The target is ThiamineS protein from Bacillota.

Target sequence: MTIYLPTPLRRHAGGAREVEVSGSTIREVFTGLKENYPDLASQLWDDEADDLKKYLSVFLNDENVRNLQGPDTPVGEKDEISVIPAIAGGSR

Starting antibody Fv, numbered sequentially along each chain: VH: QVQLVQSGAEVKKPGSSVKVSCEASGVTYKRFISSWVRQAPGQGLEWMGGIFLNAGTTNYAQKFQGRVTITADGLTSTVYMELSRLRSEDTAVYFCARIFLNPRDPDFYFDIWGQGTMVTVSA VL: DIQMTQSPSSLSASVGDRVTITCRASQSILDGFNWYQQKPGKAPSLLIFSDDKLESGVPSRFSGSGSGTDFTLTISSLQPEDFATYYCQQANVSPMTFGQGTKVEIK

Backbone model:
């Protein structure tokens, strides 16, 4: 499945506009990023909270995962994921 | 199509606050970022901050942190920018502008701008 | 903050001239380099986004190019309606920043 990256996140994935990922839940997908995209993963996942970063919005096929099961939301091979960080200033 | 319509010009005293509105007409989709950009007379463009309408999350340029507040009315598709403790240097045209977040190609650029709101700060 | 330096700050040119405006970023931009046109008394309008993509409805005489720290807006044949100020903008790193502007005057 594919994660589509907005402009301010692309520098954390070597300039890639999208990354291919695997996993059966949002949690598995995002924690799994650490293997091939450790810098990107550090922008998206909060290890201490065991959750997505606090102001990160994650969409599964146009649905915000906060309106679903959050990090435990099931994902399938053909699903599309998009991420929206805090606007051009996510370090805060 | 989508238009951003801002509230009218304001004249303010130093030390006061101003609240400028930006109403998005024709909006049925909330996956966009509404931002505020100002322009002092004869000067360039300066980004102040924005709000992601879907989640209500905000981000402010450090220069304006503590003085600017951006809020949204979820019922009316209206975004507000409030700037407090006004100084003469805050005299500018204030624009709202949007970034549309295409699901497969979420590029950050301002595709639609409001008409601007002149705020004059004078004694 | 990423500093955006435009060159020149102003220019005068004749109708039909090829005009080139450059913008230098203080650090590398991967994509998300944008150009805006602003006519007197009006809001800015988007010309070029994501380095070289032409916004819908913008005349094909406008083009964007460049990568890394150096970007260029080109007007291949200047028209009277192109009298305006042009701004570059980066959206890679917060805060989003604009160049100082380039004022284009038509003789």

All structures and binding effects described here are computed predictions, not measurements.

Problem 1. The starting design is the first reference. For binding to the target, is P to G at VH position 106 an upgrade or a downgrade?

Solution. A predicted upgrade, and the new reference. This CDR-H3 residue stops leaning on target P6, but its backbone keeps its hydrogen bond to target T7 and bonds further with that residue. Proline has no backbone NH, so replacing it probably helps the loop bond here.

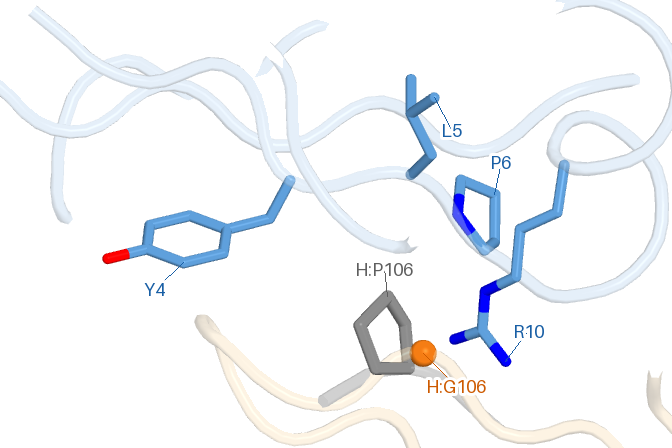
VH P to G at 106 with target Y4, L5, P6 and R10; the old side chain is gray, the new orange and the target blue. Throughout, dashed lines are the polar contacts of just the one model drawn; the text follows the consensus of the predictions, so the two can differ.

Problem 2. Does N to D at VL position 92 weaken or strengthen association with the target?

Solution. It is predicted to strengthen it, and is kept. The CDR-L3 asparagine only grazes target T7, P8 and R11, whereas aspartate forms a salt bridge with R11, which also gains a hydrogen bond to the VL S28 backbone. This apparently outweighs the loss of some VH contacts with target I87 and A88.

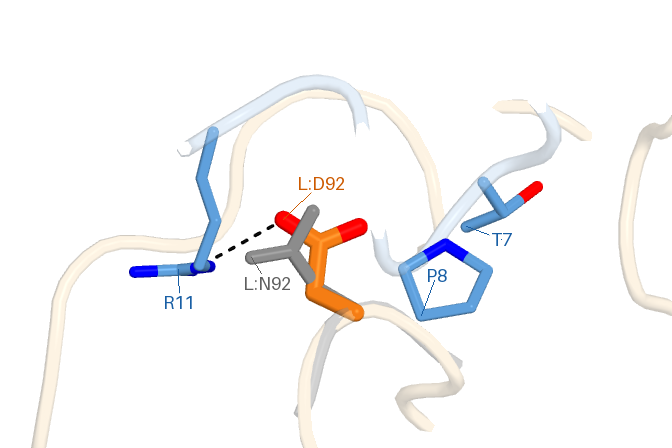
VL N to D at 92, with target T7, P8 and R11.

Problem 3. Relative to the reference, does D to E at VH position 105 give a tighter or a looser binder?

Solution. Neither; predicted affinity is about the same, and the reference stands. In CDR-H3, aspartate forms a salt bridge with target R17, while the longer glutamate finds no lasting partner. That bridge seems dispensable.

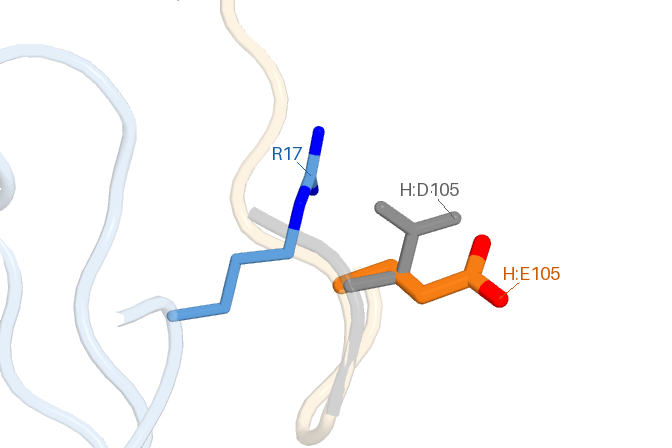
VH D to E at 105, with target R17.

Problem 4. Does P to R at VH position 103 make a better binder?

Solution. Yes, by prediction, and it joins the reference. Proline in this part of CDR-H3 scarcely reaches target Y4, D62 and S82. Arginine lies against target N61 and E80 and forms salt bridges with D62 and E80, suggesting that a long, positive side chain suits this acidic patch.

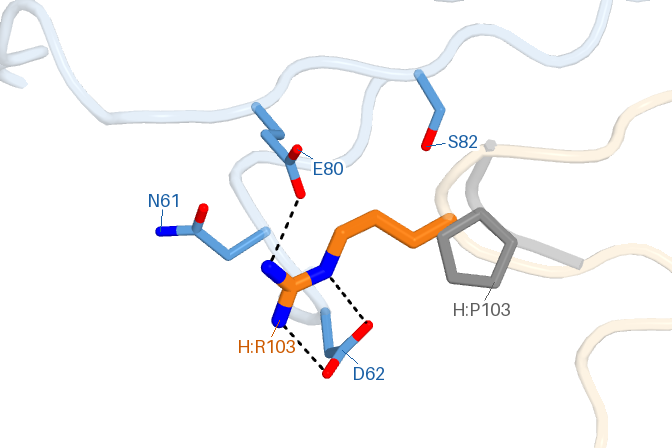
VH P to R at 103, with target N61, D62, E80 and S82.

Problem 5. Is G to V at VL position 32 an upgrade or a downgrade for binding?

Solution. A large predicted downgrade, so glycine stays. It sits in CDR-L1, just brushing target T7, and with valine the complex cannot be modelled reliably. A branched side chain may not fit, or the loop may need glycine's backbone freedom.

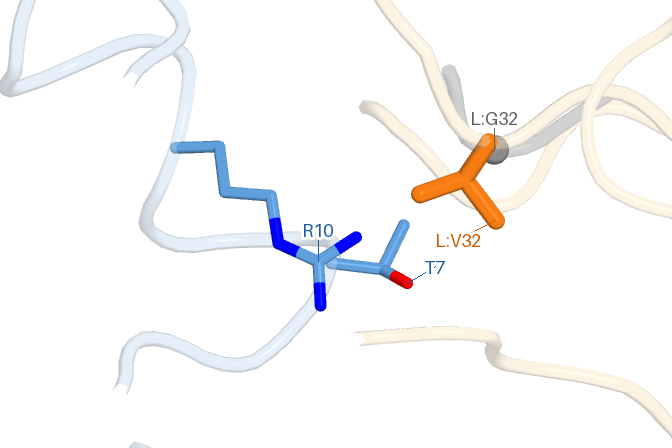
VL G to V at 32, overlaid on the reference pose, with target T7 and R10.

Problem 6. Does S to N at VL position 28 weaken or strengthen the association?

Solution. It does neither in the prediction, and serine remains. Both CDR-L1 residues make a backbone hydrogen bond to target R11, which probably explains why the side chain matters little.

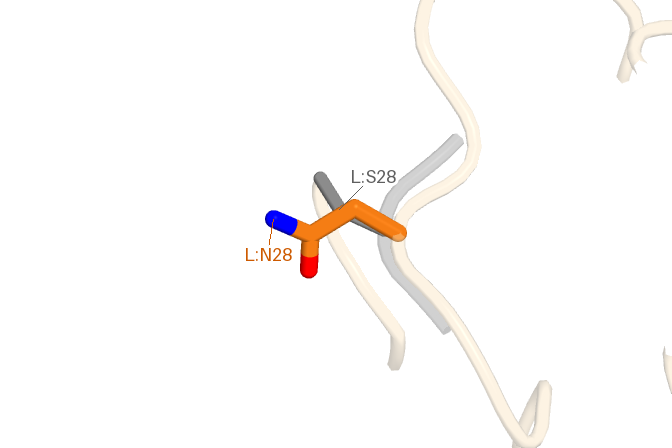
VL S to N at 28, with no target residue near enough to draw.

Problem 7. With N to Q at VH position 54 and G to K at VL position 32, is binding tighter or looser?

Solution. Far looser, as computed, and both are dropped. In the reference, VH N54 of CDR-H2 rests on target F59 and hydrogen-bonds to target N64, while VL G32 skims target T7. The variant has no dependable placement. Trial 5 casts suspicion on losing the glycine, but this trial cannot separate the mutations.

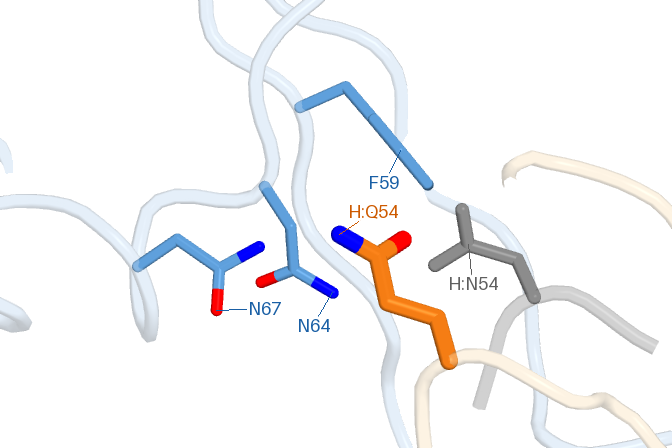
VH N to Q at 54, with target F59, N64 and N67.

Problem 8. Does A to R at VL position 91 improve the binder?

Solution. No, it is predicted to be much worse, and alanine stays. This small CDR-L3 residue lightly touches target T7 and P8. Arginine leaves the binding arrangement uncertain, perhaps because it is too large or brings positive charge near the target's own arginines.

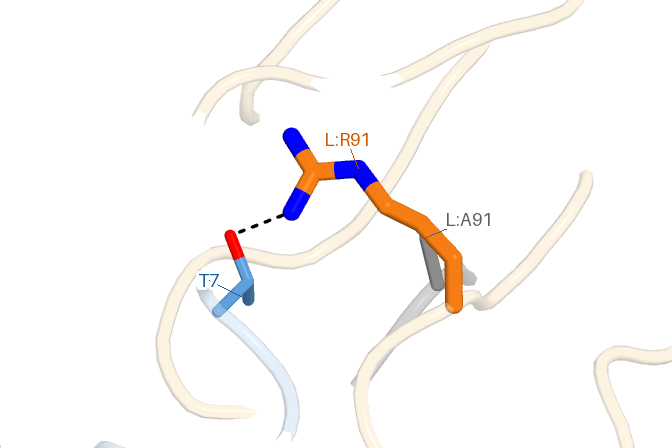
VL A to R at 91, with target T7.

Problem 9. For binding, is L to K at VH position 101 an upgrade or a downgrade?

Solution. A steep downgrade in the model, and it is discarded. The CDR-H3 leucine sits against target I84, whereas lysine holds no consistent contact. A charged group is probably a poor match for this hydrophobic spot, and a new contact between VH F108 and target P85 does not compensate.

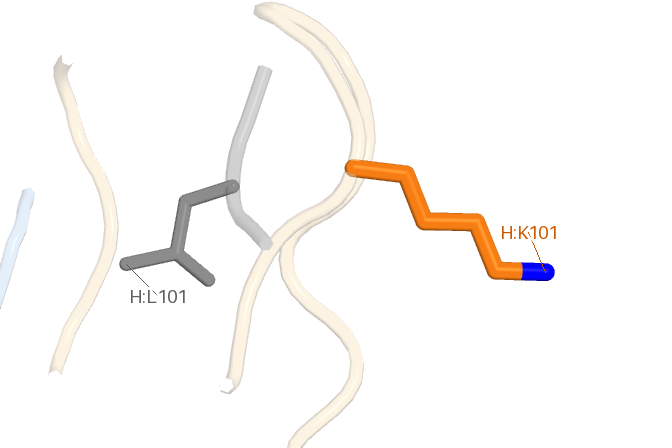
VH L to K at 101, with the reference overlaid on the new pose and no target residue near enough to draw.

Problem 10. Does F to P at VH position 108 weaken or strengthen the association?

Solution. It greatly weakens predicted association, so phenylalanine remains. This CDR-H3 residue covers target P6, T7 and P8 and makes a backbone hydrogen bond to T7. Proline, lacking both aromatic ring and NH, meets target I87 instead. VH G106 also loses a bond to target T7, and VL S28 and V93 let go of target R11. New contacts with target N61, A88 and G89 suggest that the binder shifts.

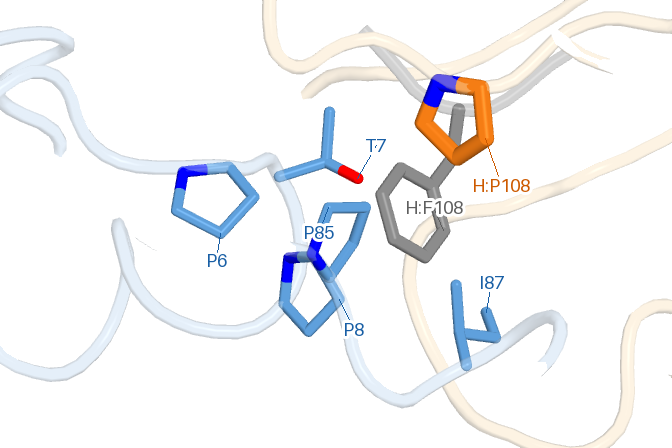
VH F to P at 108, with target P6, T7, P8, P85 and I87.

Problem 11. Do R to K at VH position 31 and L to Y at VL position 30 together give a tighter or a looser binder?

Solution. Neither; modelled affinity roughly matches the reference, which stands. In CDR-H1, lysine still contacts target F59 but trades a hydrogen bond to S82 for a salt bridge with D62. In CDR-L1, tyrosine keeps target R11 and also reaches G14 and G15. The mutations may each be neutral, or may cancel.

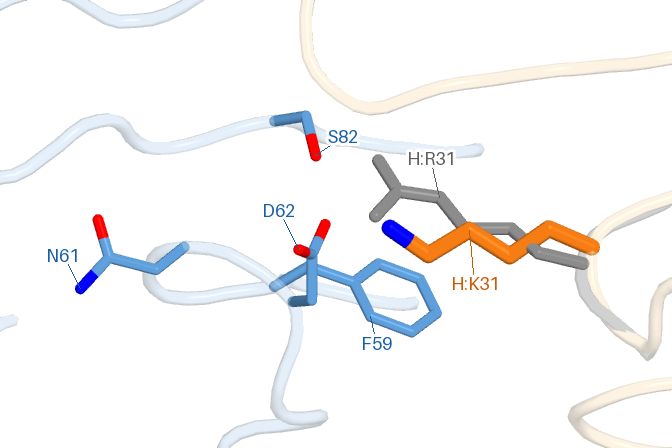
VH R to K at 31, with target F59, N61, D62 and S82.

Problem 12. Do G to L at VH position 106 and A to T at VL position 91 make a better binder?

Solution. Yes, according to the prediction, and both enter the reference. Leucine settles against target Y4, L5, P6 and S82, with backbone hydrogen bonds now to R10 as well as T7. Threonine, like alanine, only grazes target T7 and P8. VH R31 also gains a salt bridge with target D62. Leucine's added packing is a plausible cause, although neither mutation is tested alone.

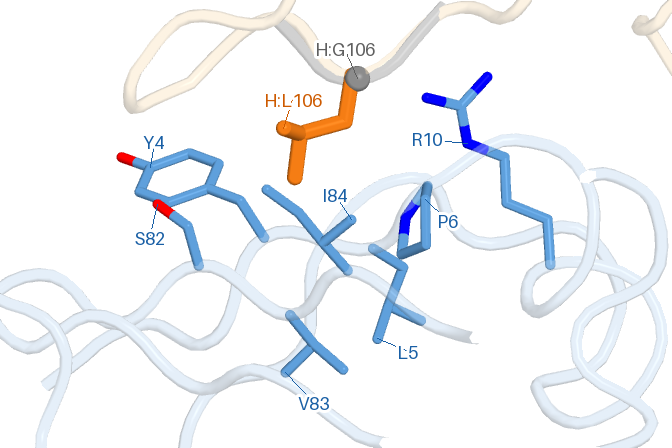
VH G to L at 106, with target Y4, L5, P6, R10, S82, V83 and I84.

Problem 13. Is N to S at VH position 54 an upgrade or a downgrade?

Solution. Neither; it is a predicted sideways move and is not kept. The shorter serine loses the hydrogen bond to target N64 and most of the contact with F59, so these interactions appear to contribute little.

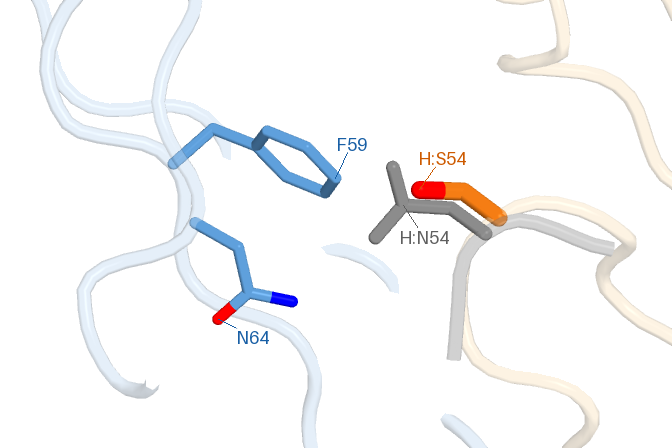
VH N to S at 54, with target F59 and N64.

Problem 14. Does I to L at VH position 51 weaken or strengthen the association?

Solution. Neither, as modelled, and isoleucine stays. These similar hydrophobic residues both lack any persistent contact with the target from this CDR-H2 position.

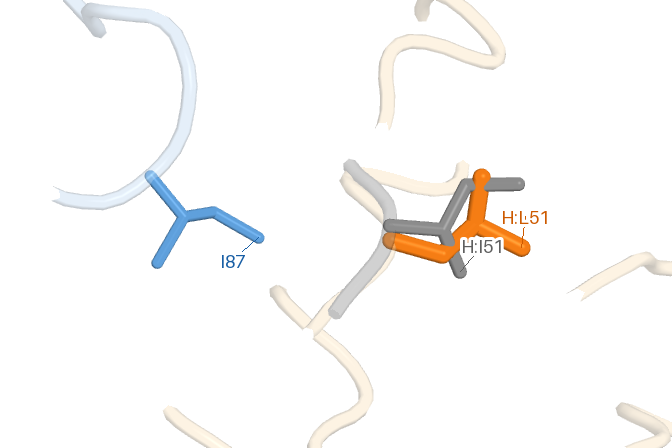
VH I to L at 51, with target I87.

Problem 15. Compared with the reference, does R to W at VH position 104 make binding tighter or looser?

Solution. Neither; expected affinity is similar, and the reference holds. The CDR-H3 arginine lies against target Y4 and forms a salt bridge with E80. Tryptophan contacts both and hydrogen-bonds to E80, apparently an even exchange.

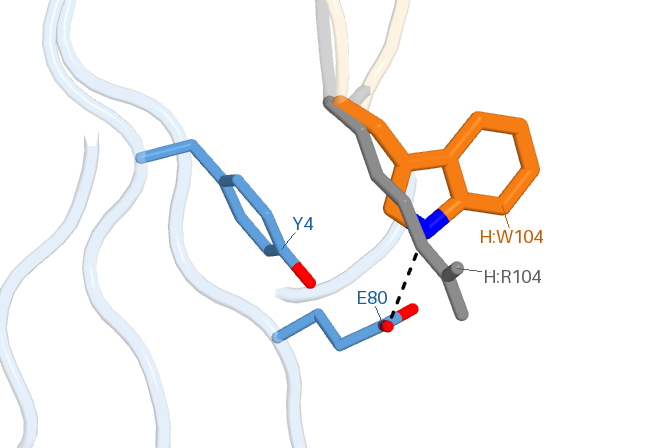
VH R to W at 104, with target Y4 and E80.

Problem 16. Do R to Y at VH position 31 and L to F at VH position 106 improve the binder?

Solution. No, the pair is predicted to be far worse and is rejected. Tyrosine keeps target F59 and bonds to the D62 backbone, but loses the D62 salt bridge and S82 hydrogen bond. Phenylalanine retains backbone bonding to target T7 and R10 and contact with P6 and S82, while exchanging Y4 and L5 for I84. Lost charge pairing, an ill-fitting ring or both could be responsible.

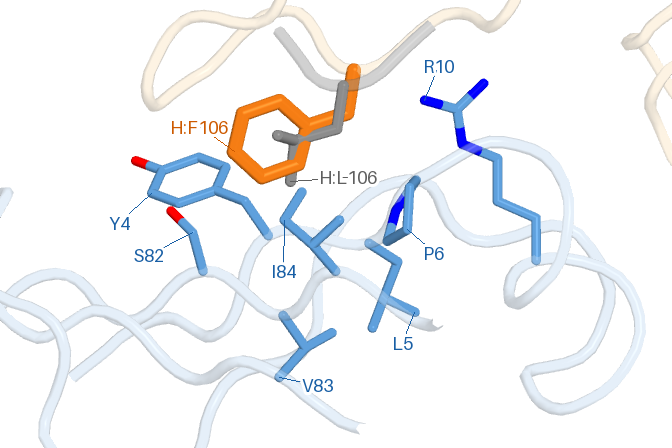
VH L to F at 106, with target Y4, L5, P6, R10, S82, V83 and I84.

Problem 17. For binding, is R to N at VH position 104 an upgrade or a downgrade?

Solution. Neither; computed binding hardly moves, and arginine stays. Asparagine gives up the salt bridge with target E80 but still meets Y4. Together with trial 15, this suggests that charge is optional here.

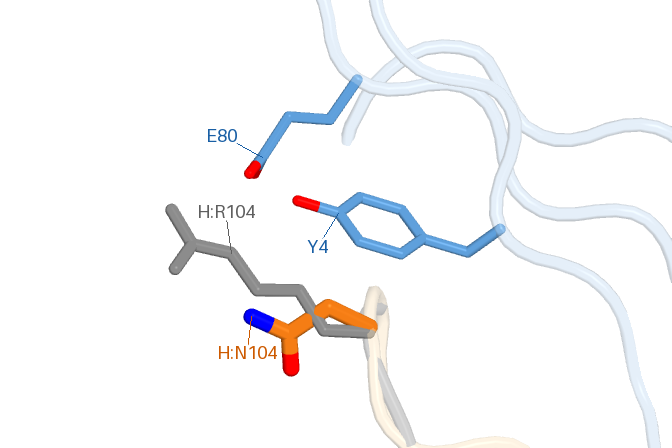
VH R to N at 104, with target Y4 and E80.

Problem 18. Does D to Y at VH position 107 weaken or strengthen the association?

Solution. It is predicted to weaken it, so aspartate remains. This CDR-H3 acid forms salt bridges with target R10 and R17. Tyrosine lies against both and hydrogen-bonds to R17, while a VH L106 backbone bond switches from target R10 to T7. A neutral ring seems a poor substitute for negative charge beside these arginines.

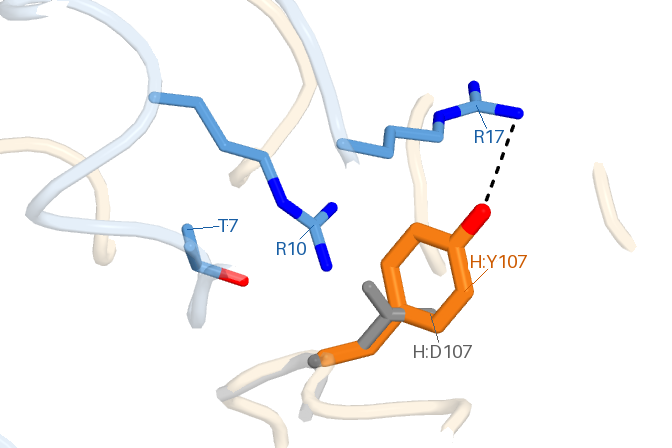
VH D to Y at 107, with target T7, R10 and R17.

The best design overall comes from trial 12 and is predicted to bind far better than the start. It carries P to R at VH position 103, P to L at VH position 106, A to T at VL position 91 and N to D at VL position 92.

Final sequences: VH: QVQLVQSGAEVKKPGSSVKVSCEASGVTYKRFISSWVRQAPGQGLEWMGGIFLNAGTTNYAQKFQGRVTITADGLTSTVYMELSRLRSEDTAVYFCARIFLNRRDLDFYFDIWGQGTMVTVSA VL: DIQMTQSPSSLSASVGDRVTITCRASQSILDGFNWYQQKPGKAPSLLIFSDDKLESGVPSRFSGSGSGTDFTLTISSLQPEDFATYYCQQTDVSPMTFGQGTKVEIK

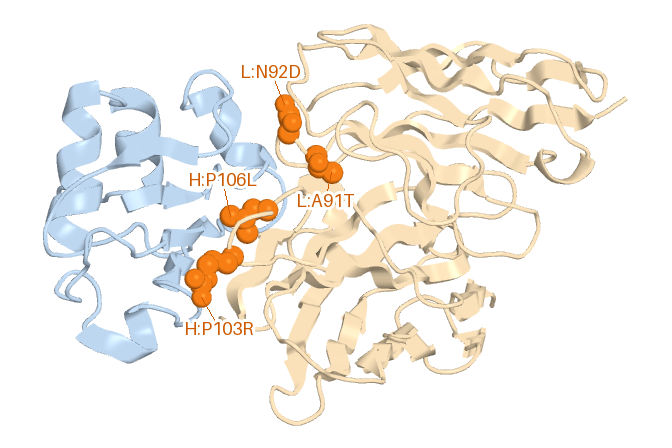
The final complex, with the target pale blue, the binder pale orange and side chains that differ from the start as orange spheres.

The predictions favor a binder that matches the target's charged patches. Acids at VH 107 and VL 31 face target R10 and R17, an acid at VL 92 faces target R11, and arginine at VH 103 pairs with target D62 and E80. They also favor hydrophobic contact from CDR-H3: leucine at VH 101 against target I84, and phenylalanine at VH 108 over target P6 to P8. VH 106 appears to need a backbone free to hydrogen-bond, and does best as leucine, tested only alongside VL T91. VH R31 and F52 complete the modelled interface around target F59.

The predictions tolerate the substitutions tried alone at VH 51, 54, 104 and 105 and at VL 28. They argue against replacing VL G32, placing long positive side chains at VL 91 or VH 101, putting proline at VH 106 or 108, trading the VH 107 acid for tyrosine, or combining aromatic residues at VH 31 and 106.